The target is a DNA-binding MarR family transcriptional regulator from Deinococcus, and the binder is a 69-residue minibinder.

Target sequence: MVDERVNAALHRAGHTDIRPAHQIVFRLLGGGGARLVDLAARGLMTKQSMGYLVDHLEGAGYVERVSDPLDGRAKILQLTPLGRAAEGVARAAITELQNDWAREMGQGDFDLLIQLLRRLNAQLQTGDSR
Starting binder sequence: SALDYLLKILDEAKKKSDPEEAKIISEAMELVERSKDESPEEVVKKLAKPKFSPKVRKGIRREIIYYVD

Everything said here about structure and binding comes from computational prediction; none of it has been measured.

## P to Y at position 40

Position 40 is in the binder's third helix, where the proline packed against the target's L112 and L116. The change put a large aromatic ring there. The design was expected to keep the affinity of the parent sequence, so P40 stayed. The tyrosine rested on the same two leucines, and its extra size probably found little new surface to cover.

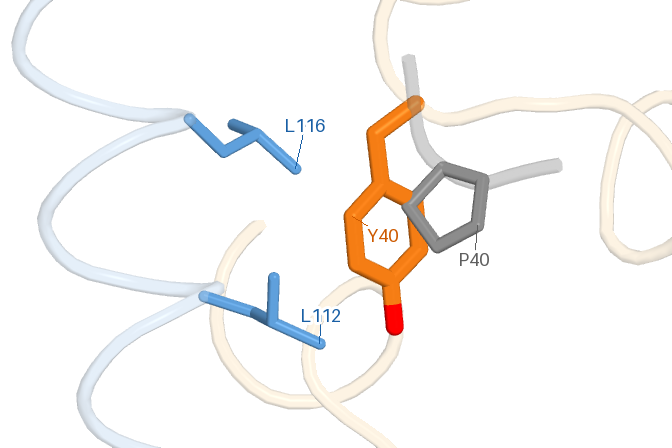
P to Y at position 40, with the old side chain in gray, the new one in orange and the target's L112 and L116 in blue. Each close-up shows one of several predicted models, with close polar atoms joined by dashes; the description keeps to bonds found in a majority of the models.

## R to V at position 62

R62, in the binder's fourth helix, lay against the target's L44 and hydrogen-bonded to that residue's backbone. Valine is shorter and uncharged. According to the prediction, this design bound the target worse than the parent sequence, and R62 was kept. V62 still touched L44, but the hydrogen bond was gone, and a greasy side chain could not replace it. That loss is the likeliest reason for the decline.

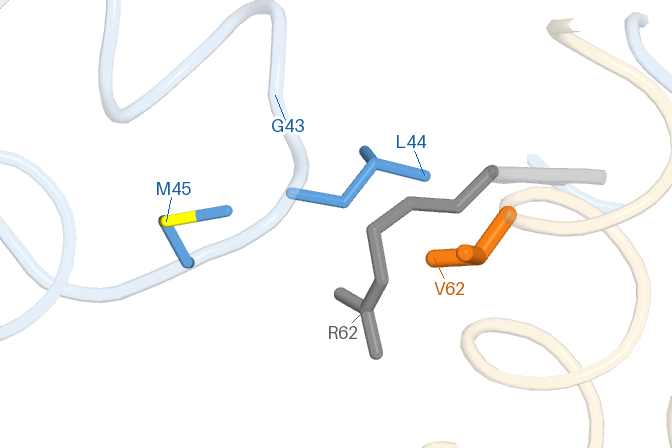
R to V at position 62, shown with the target's G43, L44 and M45.

## Y to L at position 5 and I to L at position 9

Both residues are in the binder's first helix. Y5 packed on the target's W101, M105 and L113 and hydrogen-bonded to E104, while I9 packed on W101 and L117. With both leucines introduced into the parent sequence, predicted binding fell sharply, and the pair was dropped. L5 kept its packing but lost the bond to E104, and L9 kept L117 but lost W101. Either loss could have contributed, and this design cannot separate them.

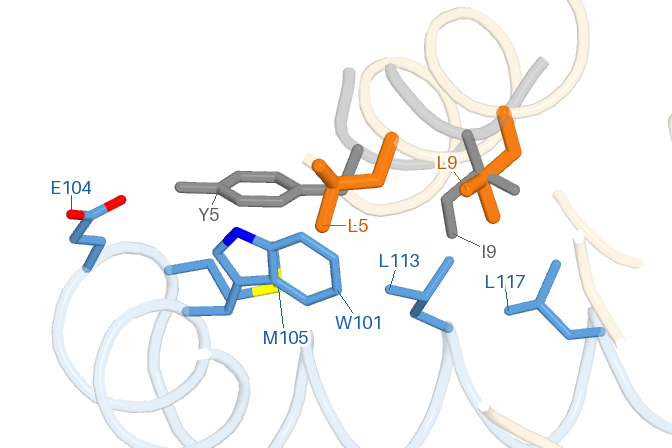
Y to L at position 5 and I to L at position 9, shown with the target's W101, E104, M105, L113 and L117.

## D to E at position 69

D69, the binder's last residue, formed a salt bridge with the target's R27. Glutamate has the same charge on a longer side chain. With this change the predicted complex was neither tighter nor weaker, and the parent sequence stood. E69 made only loose contact with R27, L28 and R42, without the salt bridge. That bridge, at the very end of the chain, probably contributed little.

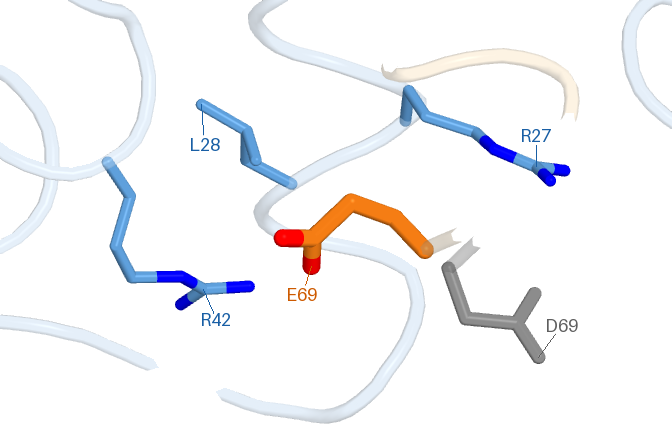
D to E at position 69, shown with the target's R27, L28 and R42.

## R to K at position 57 and R to M at position 62

Both arginines are in the fourth helix. R57 packed on the target's L124 and G127 and formed a salt bridge with D128; R62 held L44 by packing and by a hydrogen bond to its backbone. The double variant was predicted to lose affinity for the target, and neither change was kept. K57 still packed on L124 and hydrogen-bonded to the backbone of G127, but its salt bridge was gone. M62 touched L44 without the hydrogen bond. The loss of polar contacts fits the result, though the two changes cannot be told apart here.

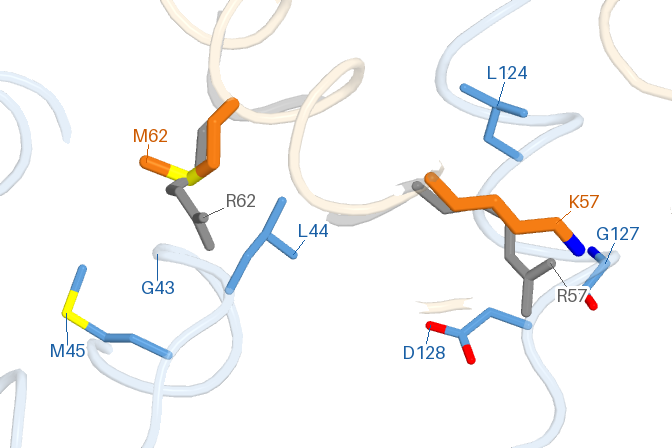
R to K at position 57 and R to M at position 62, shown with the target's G43, L44, M45, L124, G127 and D128.

## Y to F at position 5

This change removed only the hydroxyl group of Y5, the residue that packed on the target's W101, M105 and L113 and hydrogen-bonded to E104. The prediction had this design binding far worse than the parent sequence, so the tyrosine stayed. F5 kept all three packing contacts and lost only the bond to E104. The hydroxyl therefore appears to matter a great deal, perhaps because without it the charged E104 is left with no partner. I9 also lost its contact with W101.

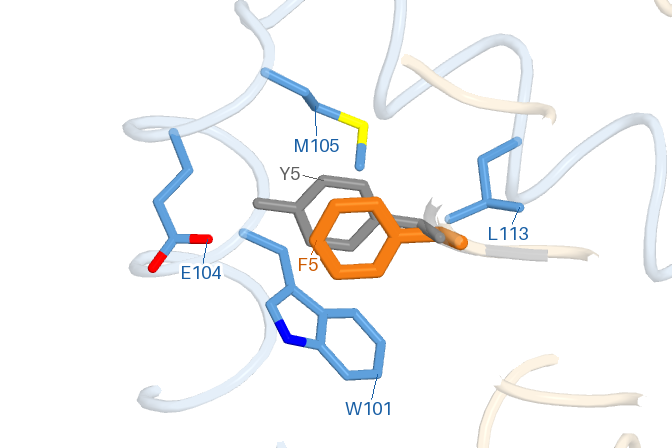
Y to F at position 5, shown with the target's W101, E104, M105 and L113.

## Y to F at position 67

Y67, near the end of the fourth helix, packed on the target's Q98, W101 and L117. Here too the change removed a hydroxyl, but this one had no hydrogen bond to the target. When phenylalanine was introduced into the parent sequence, predicted binding improved, and F67 was carried forward. The ring now also reached V2, L97 and I114. A fully nonpolar ring probably suits these mostly greasy surroundings better.

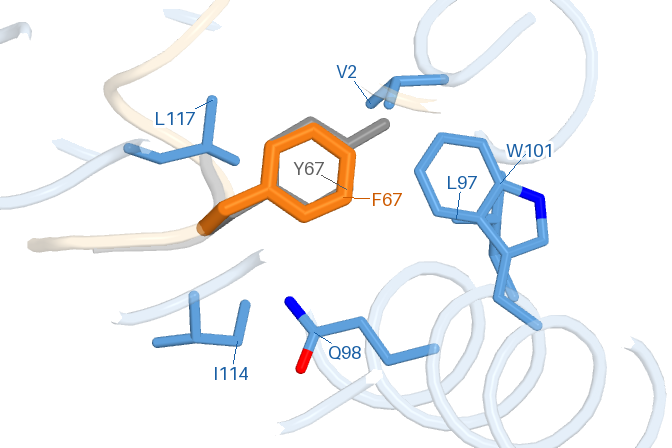
Y to F at position 67, shown with the target's V2, L97, Q98, W101, I114 and L117.

## R to K at position 57

This was the lysine change at 57 on its own, now alongside F67. In this parent sequence R57 packed on the target's L124, G127 and D128 and hydrogen-bonded to the backbone of G127. The modelled complex was no different in strength, and R57 remained. K57 kept L124 and D128 but lost G127. A positive charge near D128 may be what counts here, with either residue able to supply it. The result also shifts suspicion for the earlier double variant toward the methionine at 62.

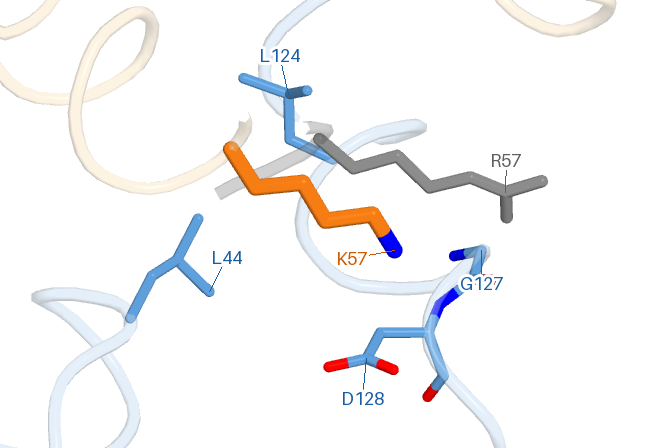
R to K at position 57, shown with the target's L44, L124, G127 and D128.

## K to Y at position 8 and V to Y at position 44

K8, in the first helix, packed on the target's M1. V44, in the third, packed on R119, L120 and Q123. The design with both tyrosines was predicted to lose a great deal of affinity, and the parent sequence was unchanged. Y8 actually gained contacts, with M1, V2 and W101, while Y44 touched L116 and L120 but no longer R119 or Q123. Elsewhere, I9 lost W101 and I65 lost I24. Bulky rings may have disturbed the packing nearby, but which one did the harm is unknown.

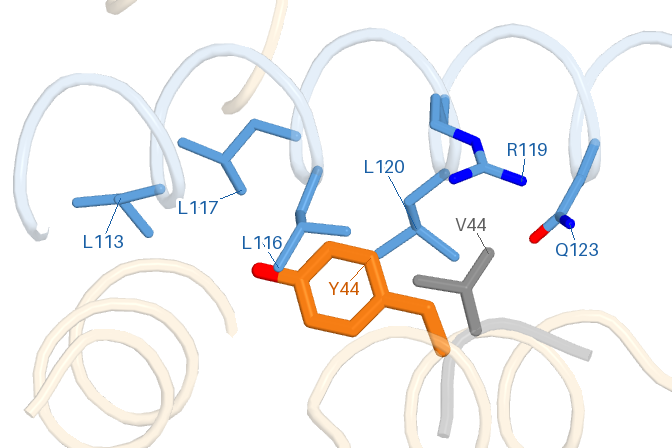
V to Y at position 44, shown with the target's L113, L116, L117, R119, L120 and Q123.

## R to N at position 61

R61, in the fourth helix, packed on the target's L44, L124 and Q125 and hydrogen-bonded to N121. Asparagine is shorter and uncharged. The prediction showed this design binding about as well as the parent sequence, and R61 was retained. N61 touched only L44. The contacts do not explain why so large a loss cost so little.

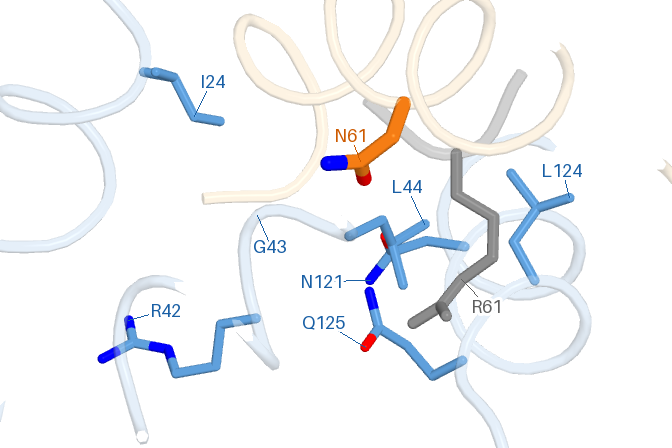
R to N at position 61, shown with the target's I24, R42, G43, L44, N121, L124 and Q125.

## Y to I at position 66 and V to I at position 68

Y66, in the fourth helix, packed on the target's V2, I24, R27 and I94, and its side chain hydrogen-bonded to the backbone of I24. V68, in the tail just beyond, packed on L117 and R118. When both isoleucines were introduced, predicted binding held steady, and neither was adopted. I66 kept only I24, while I68 kept both of its contacts. The list of contacts would have suggested a penalty at 66, and it offers no reason for the absence of one.

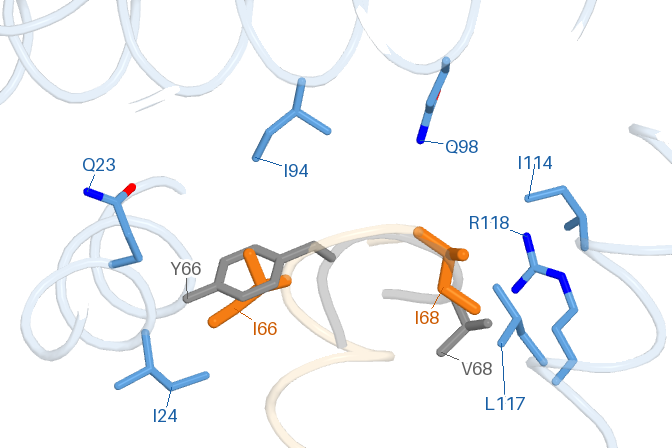
Y to I at position 66 and V to I at position 68, shown with the target's Q23, I24, I94, Q98, I114, L117 and R118.

## A to I at position 2 and E to A at position 12

Both positions are in the first helix. A2 packed lightly on the target's L112 and L113, and E12 packed on M1. With the two changes together, the complex was predicted to be tighter, and both were carried forward. I2 kept the two leucines and added M105 and D109, while A12 made almost no contact with M1. The larger greasy side chain at 2 is the more obvious source of the gain, but the changes were not tested separately.

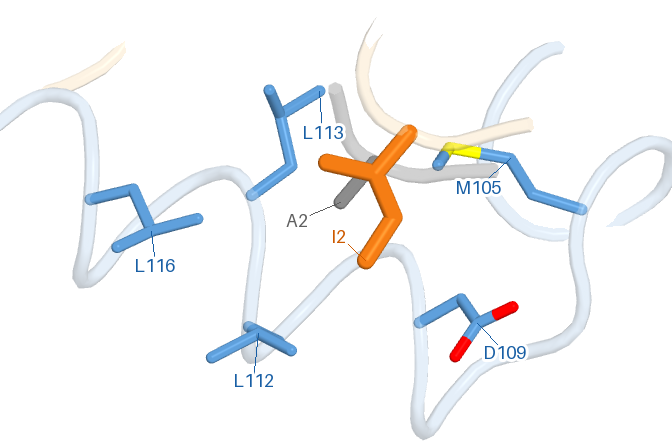
A to I at position 2, shown with the target's M105, D109, L112, L113 and L116.

## V to Y at position 68

V68 packed on the target's L117 and R118, and its backbone hydrogen-bonded to R118. The tyrosine variant was expected to lose affinity, and V68 stayed. Y68 still packed on R118 but lost both L117 and the backbone hydrogen bond. The ring was probably too big for a place that had accepted isoleucine. R62 also lost its packing on G43 and L44.

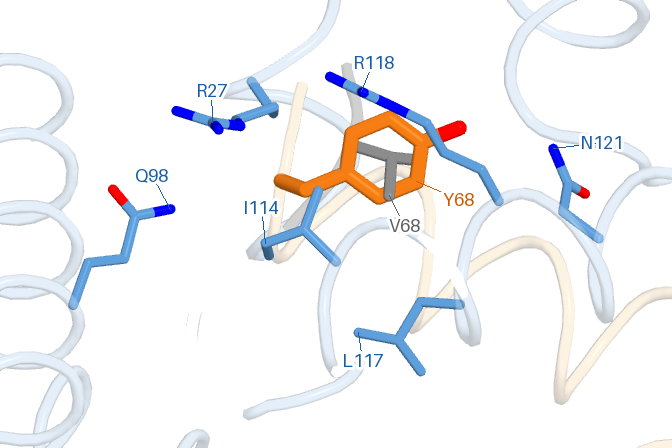
V to Y at position 68, shown with the target's R27, Q98, I114, L117, R118 and N121.

## I to D at position 2 and R to Y at position 57

I2 packed on the target's M105, D109, L112 and L113. R57 packed on L124, G127 and D128 and hydrogen-bonded to the backbone of G127. According to the prediction, this design bound far worse than the parent sequence, and both changes were rejected. D2 touched only M105 and put a negative charge close to that of D109. Y57 kept L124 alone. Like charges at one end and a lost positive charge at the other could each have hurt.

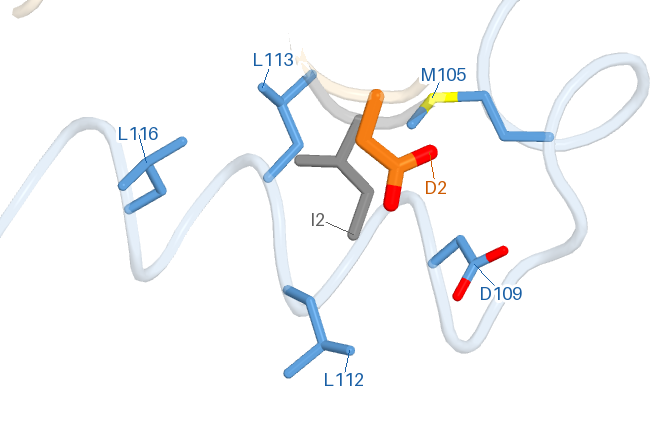
I to D at position 2, shown with the target's M105, D109, L112, L113 and L116.

## I to F at position 9

I9 packed on the target's W101 and L117. When phenylalanine replaced it in the parent sequence, predicted binding was essentially unchanged, and I9 was kept. F9 held both contacts and added M1. The site seems to accept either greasy side chain, as long as it reaches W101 and L117.

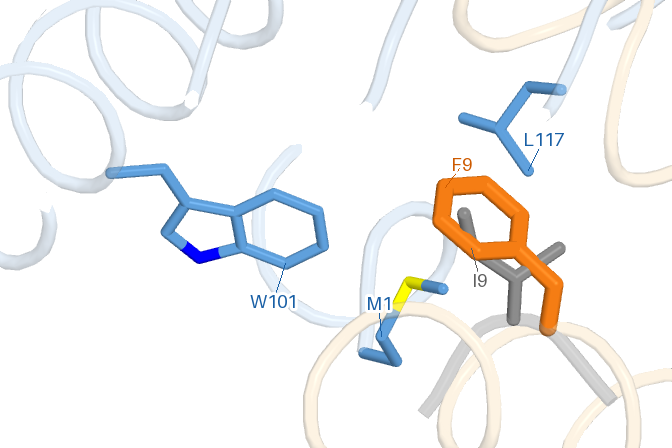
I to F at position 9, shown with the target's M1, W101 and L117.

## F to H at position 67

F67, carried forward earlier, packed on the target's V2, L97, Q98, W101, I114 and L117. Histidine is also aromatic, but polar. With it in place, the complex was predicted to be much weaker, and F67 remained. H67 gained a hydrogen bond to Q98 but kept packing only on V2 and W101. One polar contact probably could not repay the loss of so much greasy surface.

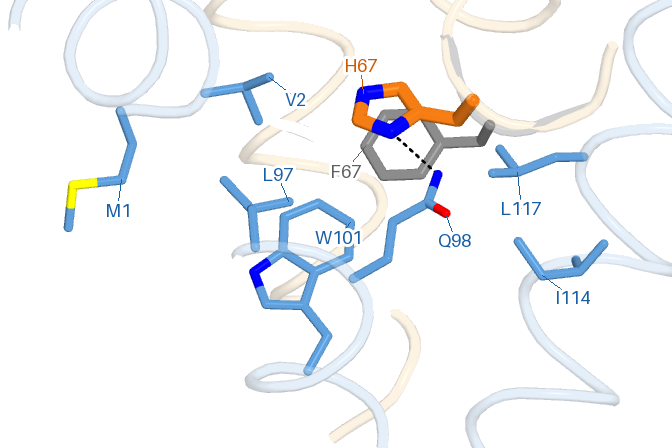
F to H at position 67, shown with the target's M1, V2, L97, Q98, W101, I114 and L117.

## L to I at position 47 and I to D at position 60

L47, in the third helix, was only loosely in contact with the target's L120 and L124. I60, in the fourth, packed on L124. This pair was predicted to cost the design much of its affinity, and the parent sequence stood. I47 packed on L120, and D60 still lay against L124, but F52 lost L124 and R57 lost G127. A charged side chain against a leucine is the likelier culprit, though the pair was never split.

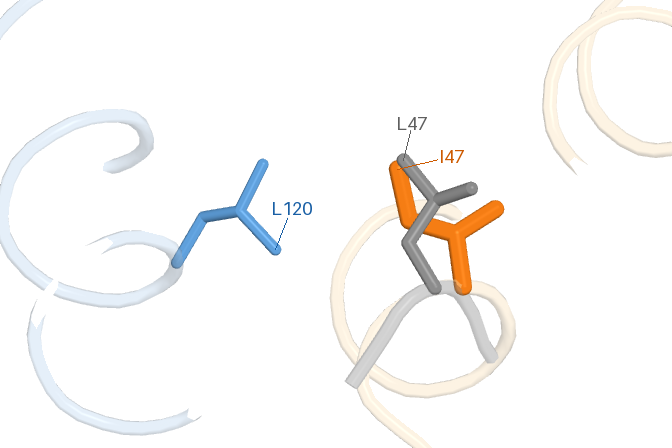
L to I at position 47, shown with the target's L120.

## The final design

The best design overall carried three changes from the start: A to I at position 2, E to A at position 12 and Y to F at position 67. It was predicted to bind better than the starting sequence.

Final binder sequence: SILDYLLKILDAAKKKSDPEEAKIISEAMELVERSKDESPEEVVKKLAKPKFSPKVRKGIRREIIYFVD

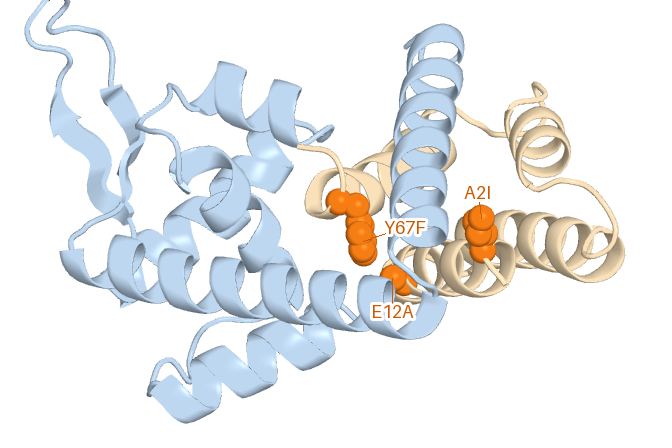
The whole final complex, with the target in pale blue, the binder in pale orange and the side chains that differ from the start as orange spheres.

## What this target wants from a binder

The predictions favor a greasy core around the target's W101 and L117. Position 67 should be a nonpolar aromatic: phenylalanine did better than tyrosine and much better than histidine. Position 9 should be greasy and able to reach both target residues, as isoleucine and phenylalanine were. Position 5 should stay tyrosine, since it needs both its ring and the hydroxyl that bonds to E104.

Around this core, arginine is favored at 62, where it holds the backbone of L44; valine did worse, and so did methionine, though alongside another change. Position 57 accepted arginine or lysine, which suits the nearby D128. Position 68 favors a modest aliphatic side chain over tyrosine. Isoleucine looks promising at position 2, but its gain came together with the change at 12.

Some cautions are less certain because the changes came in pairs: acids at 2, near D109, and at 60, against L124, and tyrosines at 8 and 44. Positions 40, 61, 66 and 69 appeared tolerant of the changes tried, so they offer room to adjust other properties.